# Shaping a minibinder for a Photobacterium NUDIX domain protein

The target is a NUDIX domain protein from Photobacterium, possibly one domain of a longer chain. The site spans several strands rich in hydrophobic residues, with neighbouring loops and part of a helix.

Target sequence: MHLHSTVRGLVIRDHAILLTRVKGDDKTFLPGGHIEPGESASITVVRELQEEANLSVKVERLLGAVENGWTDNKGINTELCLLFLLSVNMDKSEKIDVIESQEPHIEYFWVTQEELSAANLYPIALRNWLINTQLNITLAEPAFWGTDL

Starting minibinder, 73 residues: SDEKIERLRAKMKMLLRIMRKAEEEEGDEEERKEQPEQWLAIFIAMYKDSFPDASDEEAKEFIQKTYIEVLNS

Predicted starting complex, target first:
């Protein structure tokens, strides 16, 4: 089993969340990336949003974790992804309605609660959790754990 | 099986190391974004996902043993 650690963030603004997609692909994801050696998960997610989406964010709290996996020519791969609630630093982010991707193959876009079920968000466990919570994330809710395996 | 248990332990060790890294970097506990009770809830849910009939106490014993192994590694 090859273990991967990643971090992704839920950025909520005006009843919408920020998703990312490889251009031409059908699946969407929360923005984030791999956790770097020597860097904490919260620092990683802030850095990734700045580098890839030119978006300045603040970590509000840990939401939970989700497990996903795939099999390739090197064997079974398992991803453990930490999930954070993020808020946009409005003083440092002047234009956030249209996200200019800093990666040529990646796009970013906002989806509303009503659009979420059609957005093809992965992992499926995360999609279901977000739909069930209706994007009503509070500090009192228990931390999420889910798995697509 | 013993293989199932050790796979769960490996996953939990990875997350525990990430948790410890966050603890090293946060200076003010009131402003911590990753509270211990949130981490504990994740670990209990992971354990019970693998062992649905387990008690919270069984999960906590597994978590504690795994954390000690991380501290000693």
């Amino acid at each position: 089993m090859h273990l991967h650690s990643t971090v992704r963030g839920l950025v909520i603004r005006d009843h919408a969340i920020l998703l990312t997609r490889v251009k031409g692909d059908d699946k969407t994801f929360l923005p984030g990336g791999h956790i770097e050696p020597g860097e904490s998960a919260s620092i990683t997610v802030v850095r990734e949003l700045q580098e890839e989406a030119n978006l300045s964010v603040k970590v509000e709290r840990l939401l939970g974790a989700v497990e996903n996996g795939w099999t390739d020519n090197k064997g079974i791969n398992t991803e453990l992804c930490l999930l954070f609630l993020l808020s946009v630093n409005m003083d440092k982010s002047e234009k956030i309605d249209v996200i200019e991707s800093q990666e040529p193959h990646i796009e970013y876009f906002w989806v509303t609660q009503e659009e979420l079920s059609a957005a093809n968000l992965y992992p499926i466990a995360l999609r279901n959790w977000l739909i069930n919570t209706q994007l009503n994330i509070t500090l009192a809710e228990p931390a999420f754990w889910g798995t697509d395996l | 099986s013993d293989e199932k248990i050790e796979r769960l332990r490996a996953k939990m060790k990875m997350l525990l190391r990430i948790m410890r890294k966050a603890e090293e970097e946060e200076g003010d506990e009131e402003e911590r974004k990753e509270q211990p009770e949130q981490w504990l809830a994740i670990f209990i849910a992971m354990y019970k996902d693998s062992f649905p009939d387990a008690s919270d106490e069984e999960a906590k014993e597994f978590i504690q043993k795994t954390y000690i192994e991380v501290l000693n590694s």

All structures here, and every gain, loss or lack of change in binding, are computed rather than measured. Each variant is built on and compared with the template, the best design so far. Mutations are always in the binder, and target residues are marked as such.

## 1. Q38A+A45G

What does Q38A+A45G do in helix 2? Q38 grazes target R61, L62 and A143, while A45 rests on target W145.

Prediction: The pair is predicted to improve binding, and this variant becomes the template. A38 sits against target L62, and G45 only brushes W145. Binder A41 and I42 gain contacts with target A143 and A65, respectively, suggesting that smaller side chains let the helix settle closer.

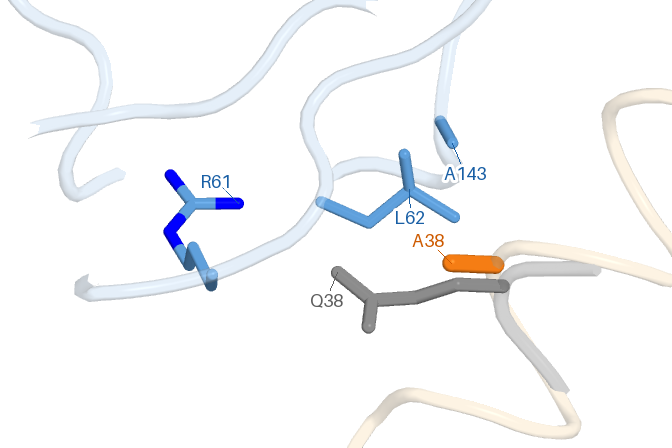
Q38A beside target R61, L62 and A143, with the old side chain gray, the new one orange and target residues blue. These views use one predicted model apiece and draw its polar contacts as dashes; the text follows the consensus of the predictions, so the two can differ.

## 2. M12I+E25D

How does M12I+E25D fare? M12 has no lasting target contact, whereas E25, in a loop, hydrogen-bonds to target S40.

Prediction: Binding is expected to stay about the same, so the template stands. The shorter D25 just skims target S40 and I43, which suggests the hydrogen bond is dispensable.

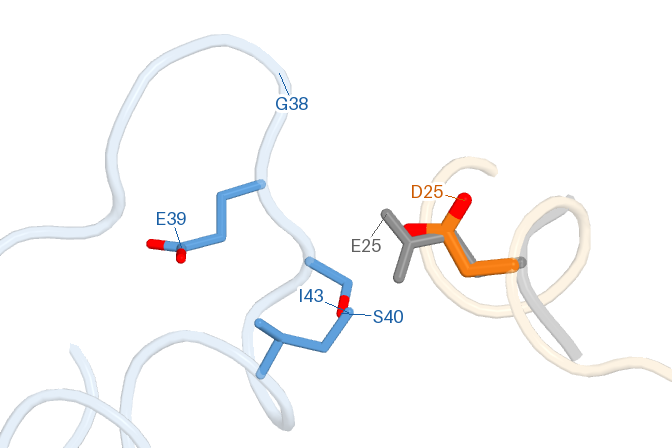
E25D near target G38, E39, S40 and I43.

## 3. G45E+D49F

What follows from G45E+D49F? Both original residues lightly touch target W145, and D49 also grazes target T147.

Prediction: This variant is predicted to impair binding severely and is dropped. It cannot be placed reliably on the target, so its contacts are unknown. Crowding near target W145 is one possible cause.

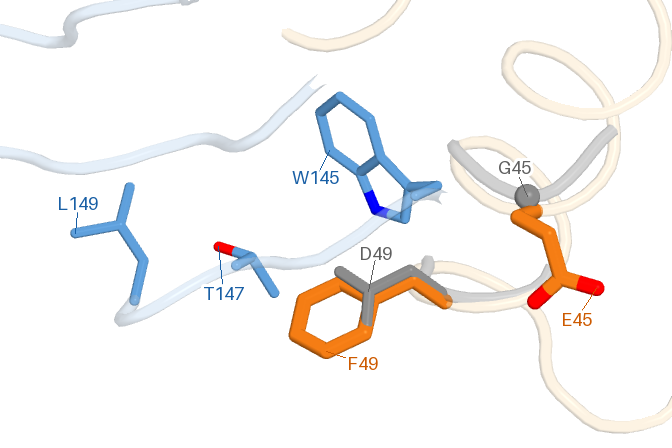
G45E+D49F laid onto the template's pose, near target W145, T147 and L149.

## 4. M12I+A41D

Does M12I+A41D make a difference? M12 lies outside the steady interface, and binder A41 leans on target A143.

Prediction: Little change in binding is predicted, and the template is kept. D41 touches target P142 and hydrogen-bonds to the backbone of target A143. Contacts lost by binder K21 and I42 may offset that gain.

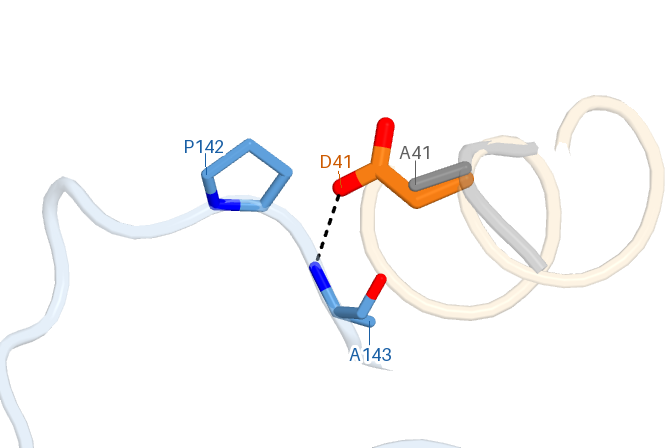
A41D beside target P142 and A143.

## 5. M14S+L15M

What happens with M14S+L15M in helix 1? M14 lies across target L3, H4, S5 and L80, and L15 also meets L80.

Prediction: The mutations are predicted to impair binding and are not kept. M15 still reaches target L80, but S14 hardly touches the strands, and binder R7 and K11 lose target M1. A small polar serine probably covers this patch poorly, though neither mutation is tested alone.

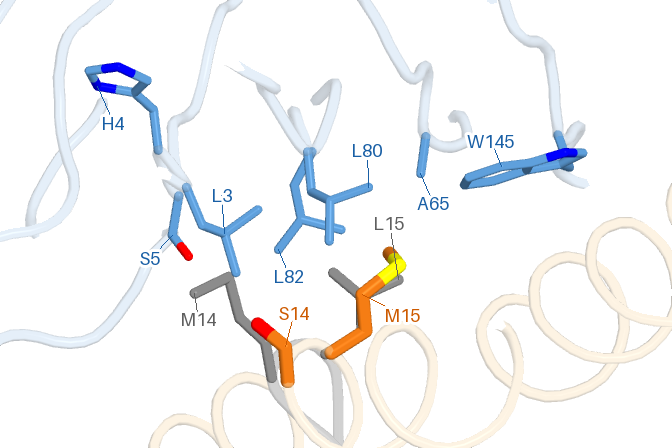
M14S+L15M facing target L3, H4, S5 and L80.

## 6. M14L+A41D

What about M14L+A41D? M14 contacts target L3, H4, S5 and L80, while binder A41 contacts target A143.

Prediction: Modelled binding is roughly unchanged, leaving the template in place. L14 retains target L3 and S5, and D41 again bonds to the backbone of target A143. Leucine seems an adequate hydrophobic substitute for methionine.

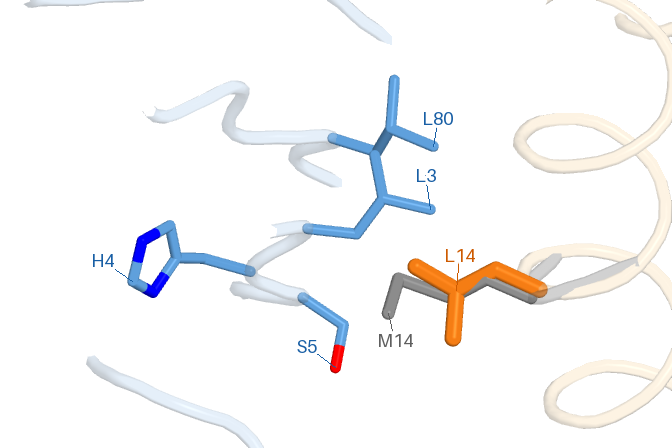
M14L near target L3, H4, S5 and L80.

## 7. M14L+P36A

How does M14L+P36A compare? M14 covers target L3, H4, S5 and L80, and P36, in helix 2, has no stable target partner.

Prediction: This combination is predicted to improve binding and becomes the template. L14 touches target L3 and S5, and A36 makes no steady contact, so the interface does not explain the gain. Replacing proline may steady the helix, but P36A is never tested alone.

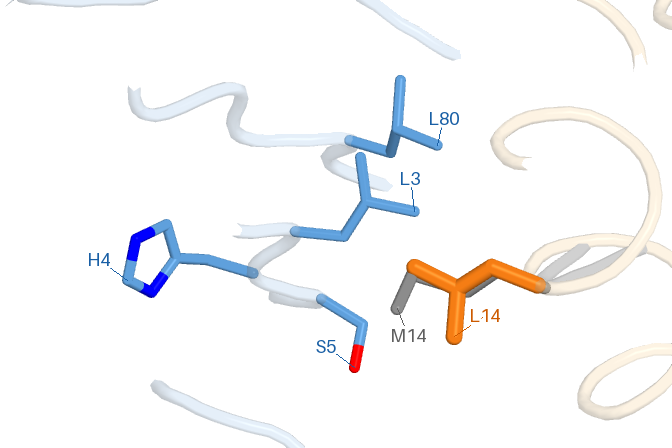
M14L against target L3, H4, S5 and L80.

## 8. E37A+A41D

What comes of moving a negative charge through E37A+A41D? E37 has no persistent target contact, and binder A41 meets target A143.

Prediction: The computed effect on binding is neutral, and neither mutation is kept. D41 again reaches target P142 and the A143 backbone. Its hydrogen bond may merely repay the cost of taking water away from aspartate.

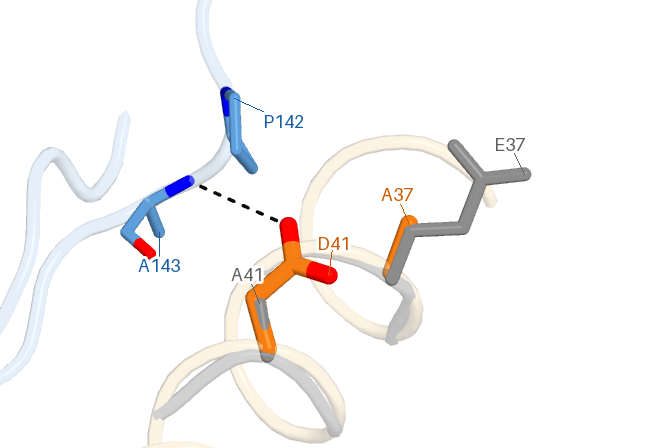
E37A+A41D with target P142 and A143.

## 9. D49S+E61A

Does removing two acidic side chains with D49S+E61A matter? D49 now rests on target W145, while E61, in helix 3, has no steady contact.

Prediction: Binding is predicted to hold about level, and the template stays. S49 only grazes target W145 and T147, suggesting that the aspartate contact contributes little.

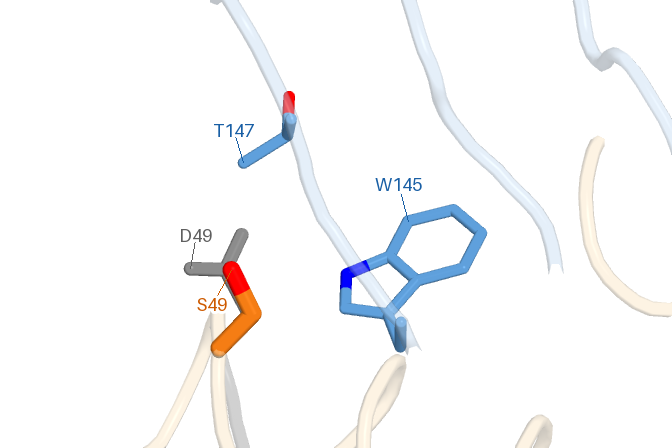
D49S near target W145 and T147.

## 10. L15A+K21F

What is the effect of L15A+K21F? L15 touches target L80. K21 lies along target G38, E39 and S40, hydrogen-bonding to the G38 backbone.

Prediction: The pair is predicted to impair binding greatly and is discarded. F21 stays on the loop without the hydrogen bond, A15 scarcely reaches target L80, and binder K11 loses target M1 and L80. Lost polar bonding and thinner hydrophobic packing could both contribute.

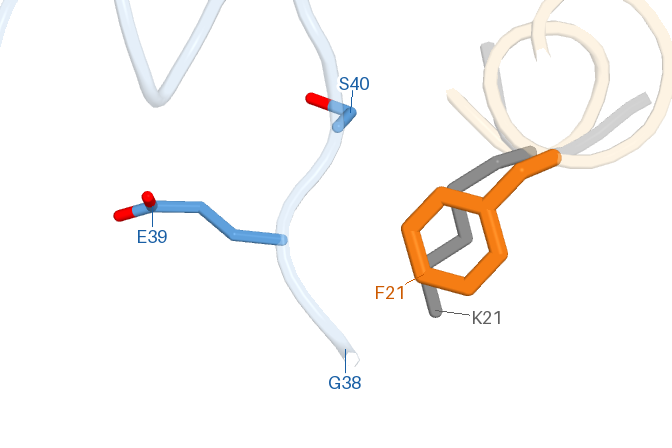
K21F beside target G38, E39 and S40.

## 11. A38F+M46I

How does helix 2 take A38F+M46I? A38 sits on target L62, and M46 on target W145.

Prediction: Predicted binding is sharply impaired, so the template is retained. F38 spreads over target R61, L62, L63, P142 and A143, and I46 keeps W145. However, binder A41 loses target A143 and I42 loses target A65, so the ring may wedge the helix away.

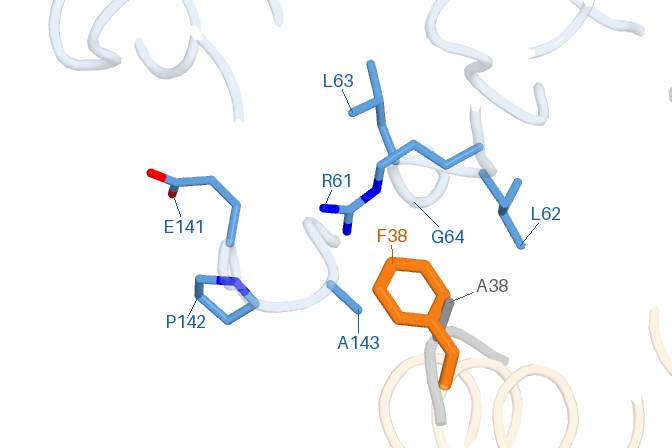
A38F among target R61, L62, L63, P142 and A143.

## 12. G45L+M46I

What does G45L+M46I bring? G45 brushes target W145, and M46 presses against it.

Prediction: These mutations are predicted to impair binding substantially and are left behind. L45 contacts target A143, F144 and W145, and I46 still meets W145, but helix 1 loses target M1 and S5. Bulk at 45 may tilt the binder, although branching at 46 could also cost something.

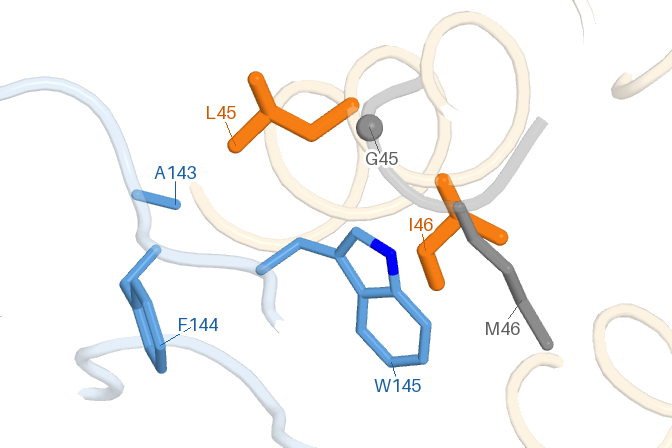
G45L+M46I against target A143, F144 and W145.

## 13. E25S+A38Y

Where does E25S+A38Y lead? E25 hydrogen-bonds to target S40 and S42, and A38 contacts target L62.

Prediction: A large impairment of binding is predicted, and the template stands. S25 nearly loses touch with target S40. Y38 hydrogen-bonds to target R61 and touches A143, while helix 1 loses target M1 and its bond to G38. An aromatic ring at 38 may again disturb the binder's seating.

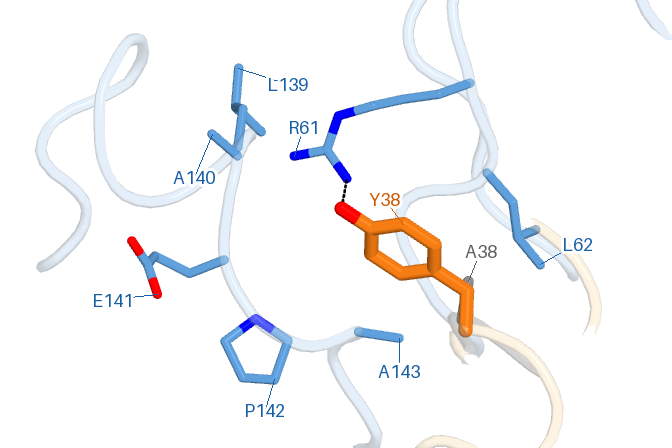
A38Y near target R61, L62 and A143.

## 14. A41Y+I42L

What results from A41Y+I42L? Binder A41 touches target A143, and I42 nestles against target L62, G64, A65 and A143.

Prediction: The variant is predicted to impair binding strongly and is set aside. Y41 meets target P142 instead, and L42 trades target L62 and A143 for W145. Both changes in shape may spoil a close fit on the strands.

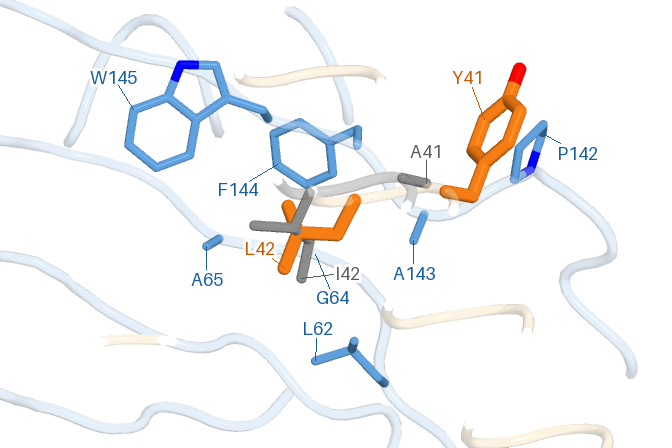
A41Y+I42L with target L62, G64, A65, P142, A143 and W145.

## 15. L14M+I18S

How does L14M+I18S perform? L14 contacts target L3 and S5, and I18 contacts target I35 and L82.

Prediction: Together they are predicted to impair binding, so neither is kept. M14 adds target H4. S18 forms a backbone-to-backbone hydrogen bond with target A41 but loses both hydrophobic partners, and binder K21 loses target G38 and E39. That lost packing is a plausible cause.

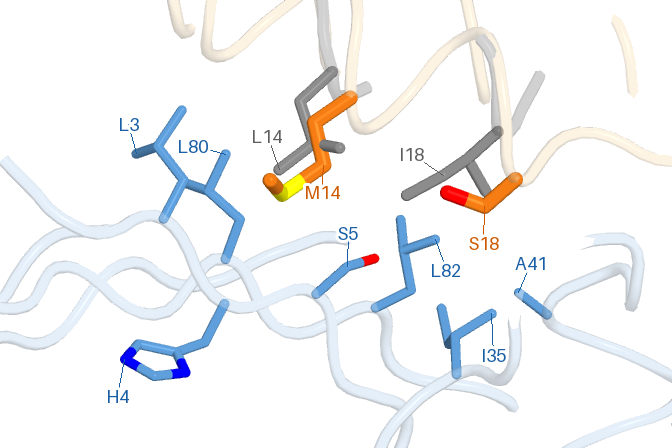
L14M+I18S near target L3, H4, S5, I35, A41 and L82.

## 16. I18V+A41S

What changes with I18V+A41S? I18 lies against target I35 and L82, and binder A41 against target A143.

Prediction: No appreciable shift in binding is expected, and the template remains. V18 keeps both partners, while S41 hydrogen-bonds to the backbone of target A143. Valine apparently preserves enough hydrophobic surface.

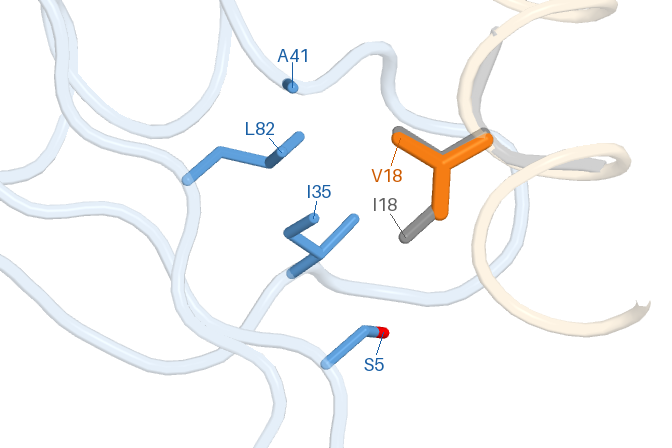
I18V beside target I35 and L82.

## 17. K11M+I18V

What does K11M+I18V do? K11 forms a salt bridge with target E67 and touches target M1 and L80. I18 meets target I35 and L82.

Prediction: The pair is predicted to impair binding heavily and is not adopted. M11 touches target E67, T78 and L80 without the salt bridge, and V18 keeps only target I35. Since V18 is tolerated in variant 16, losing lysine is the likelier cause, even though binder R7 now pairs with target E67.

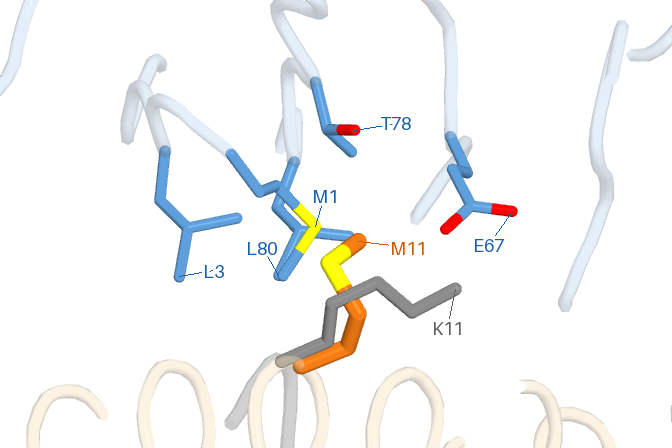
K11M among target M1, E67, T78 and L80.

## What does this target want from a binder?

The best design is variant 7, which carries M14L+P36A+Q38A+A45G. It is predicted to improve binding over the start, with a confidently modelled interface.

Final sequence: SDEKIERLRAKMKLLLRIMRKAEEEEGDEEERKEQAEAWLAIFIGMYKDSFPDASDEEAKEFIQKTYIEVLNS

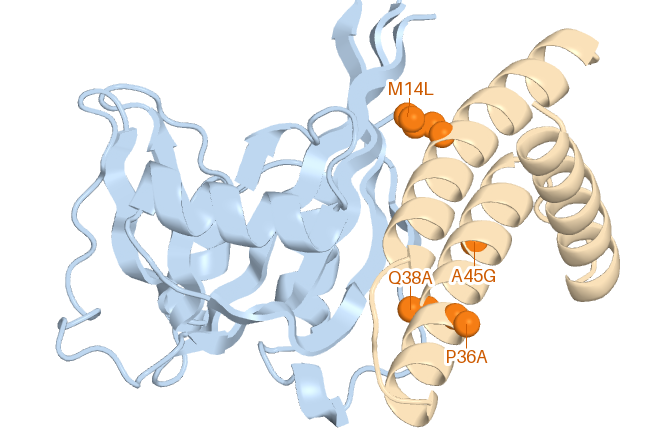
The final complex, with the target pale blue, the binder pale orange and side chains that differ from the start as orange spheres.

Because mutations come in pairs, preferences at single positions are inferences. On helix 1, the predictions favor lysine at 11 for target E67 and at 21 for the target G38 backbone. Between them, they favor hydrophobic side chains: leucine or methionine at 14 over target L3 and S5, leucine at 15 on target L80, and isoleucine or valine at 18 against target I35 and L82. In the following loop, either acidic residue suits position 25.

On helix 2, they favor keeping W39, I42 and M46 over the strand surface formed by target L62, L82, A143 and W145. Small residues suit the surrounding positions: alanine at 36 and 38, glycine at 45, and alanine, serine or aspartate at 41. The predictions disfavor serine at 14 or 18 and bulky side chains at 38, 41 or 45, even when these make new contacts.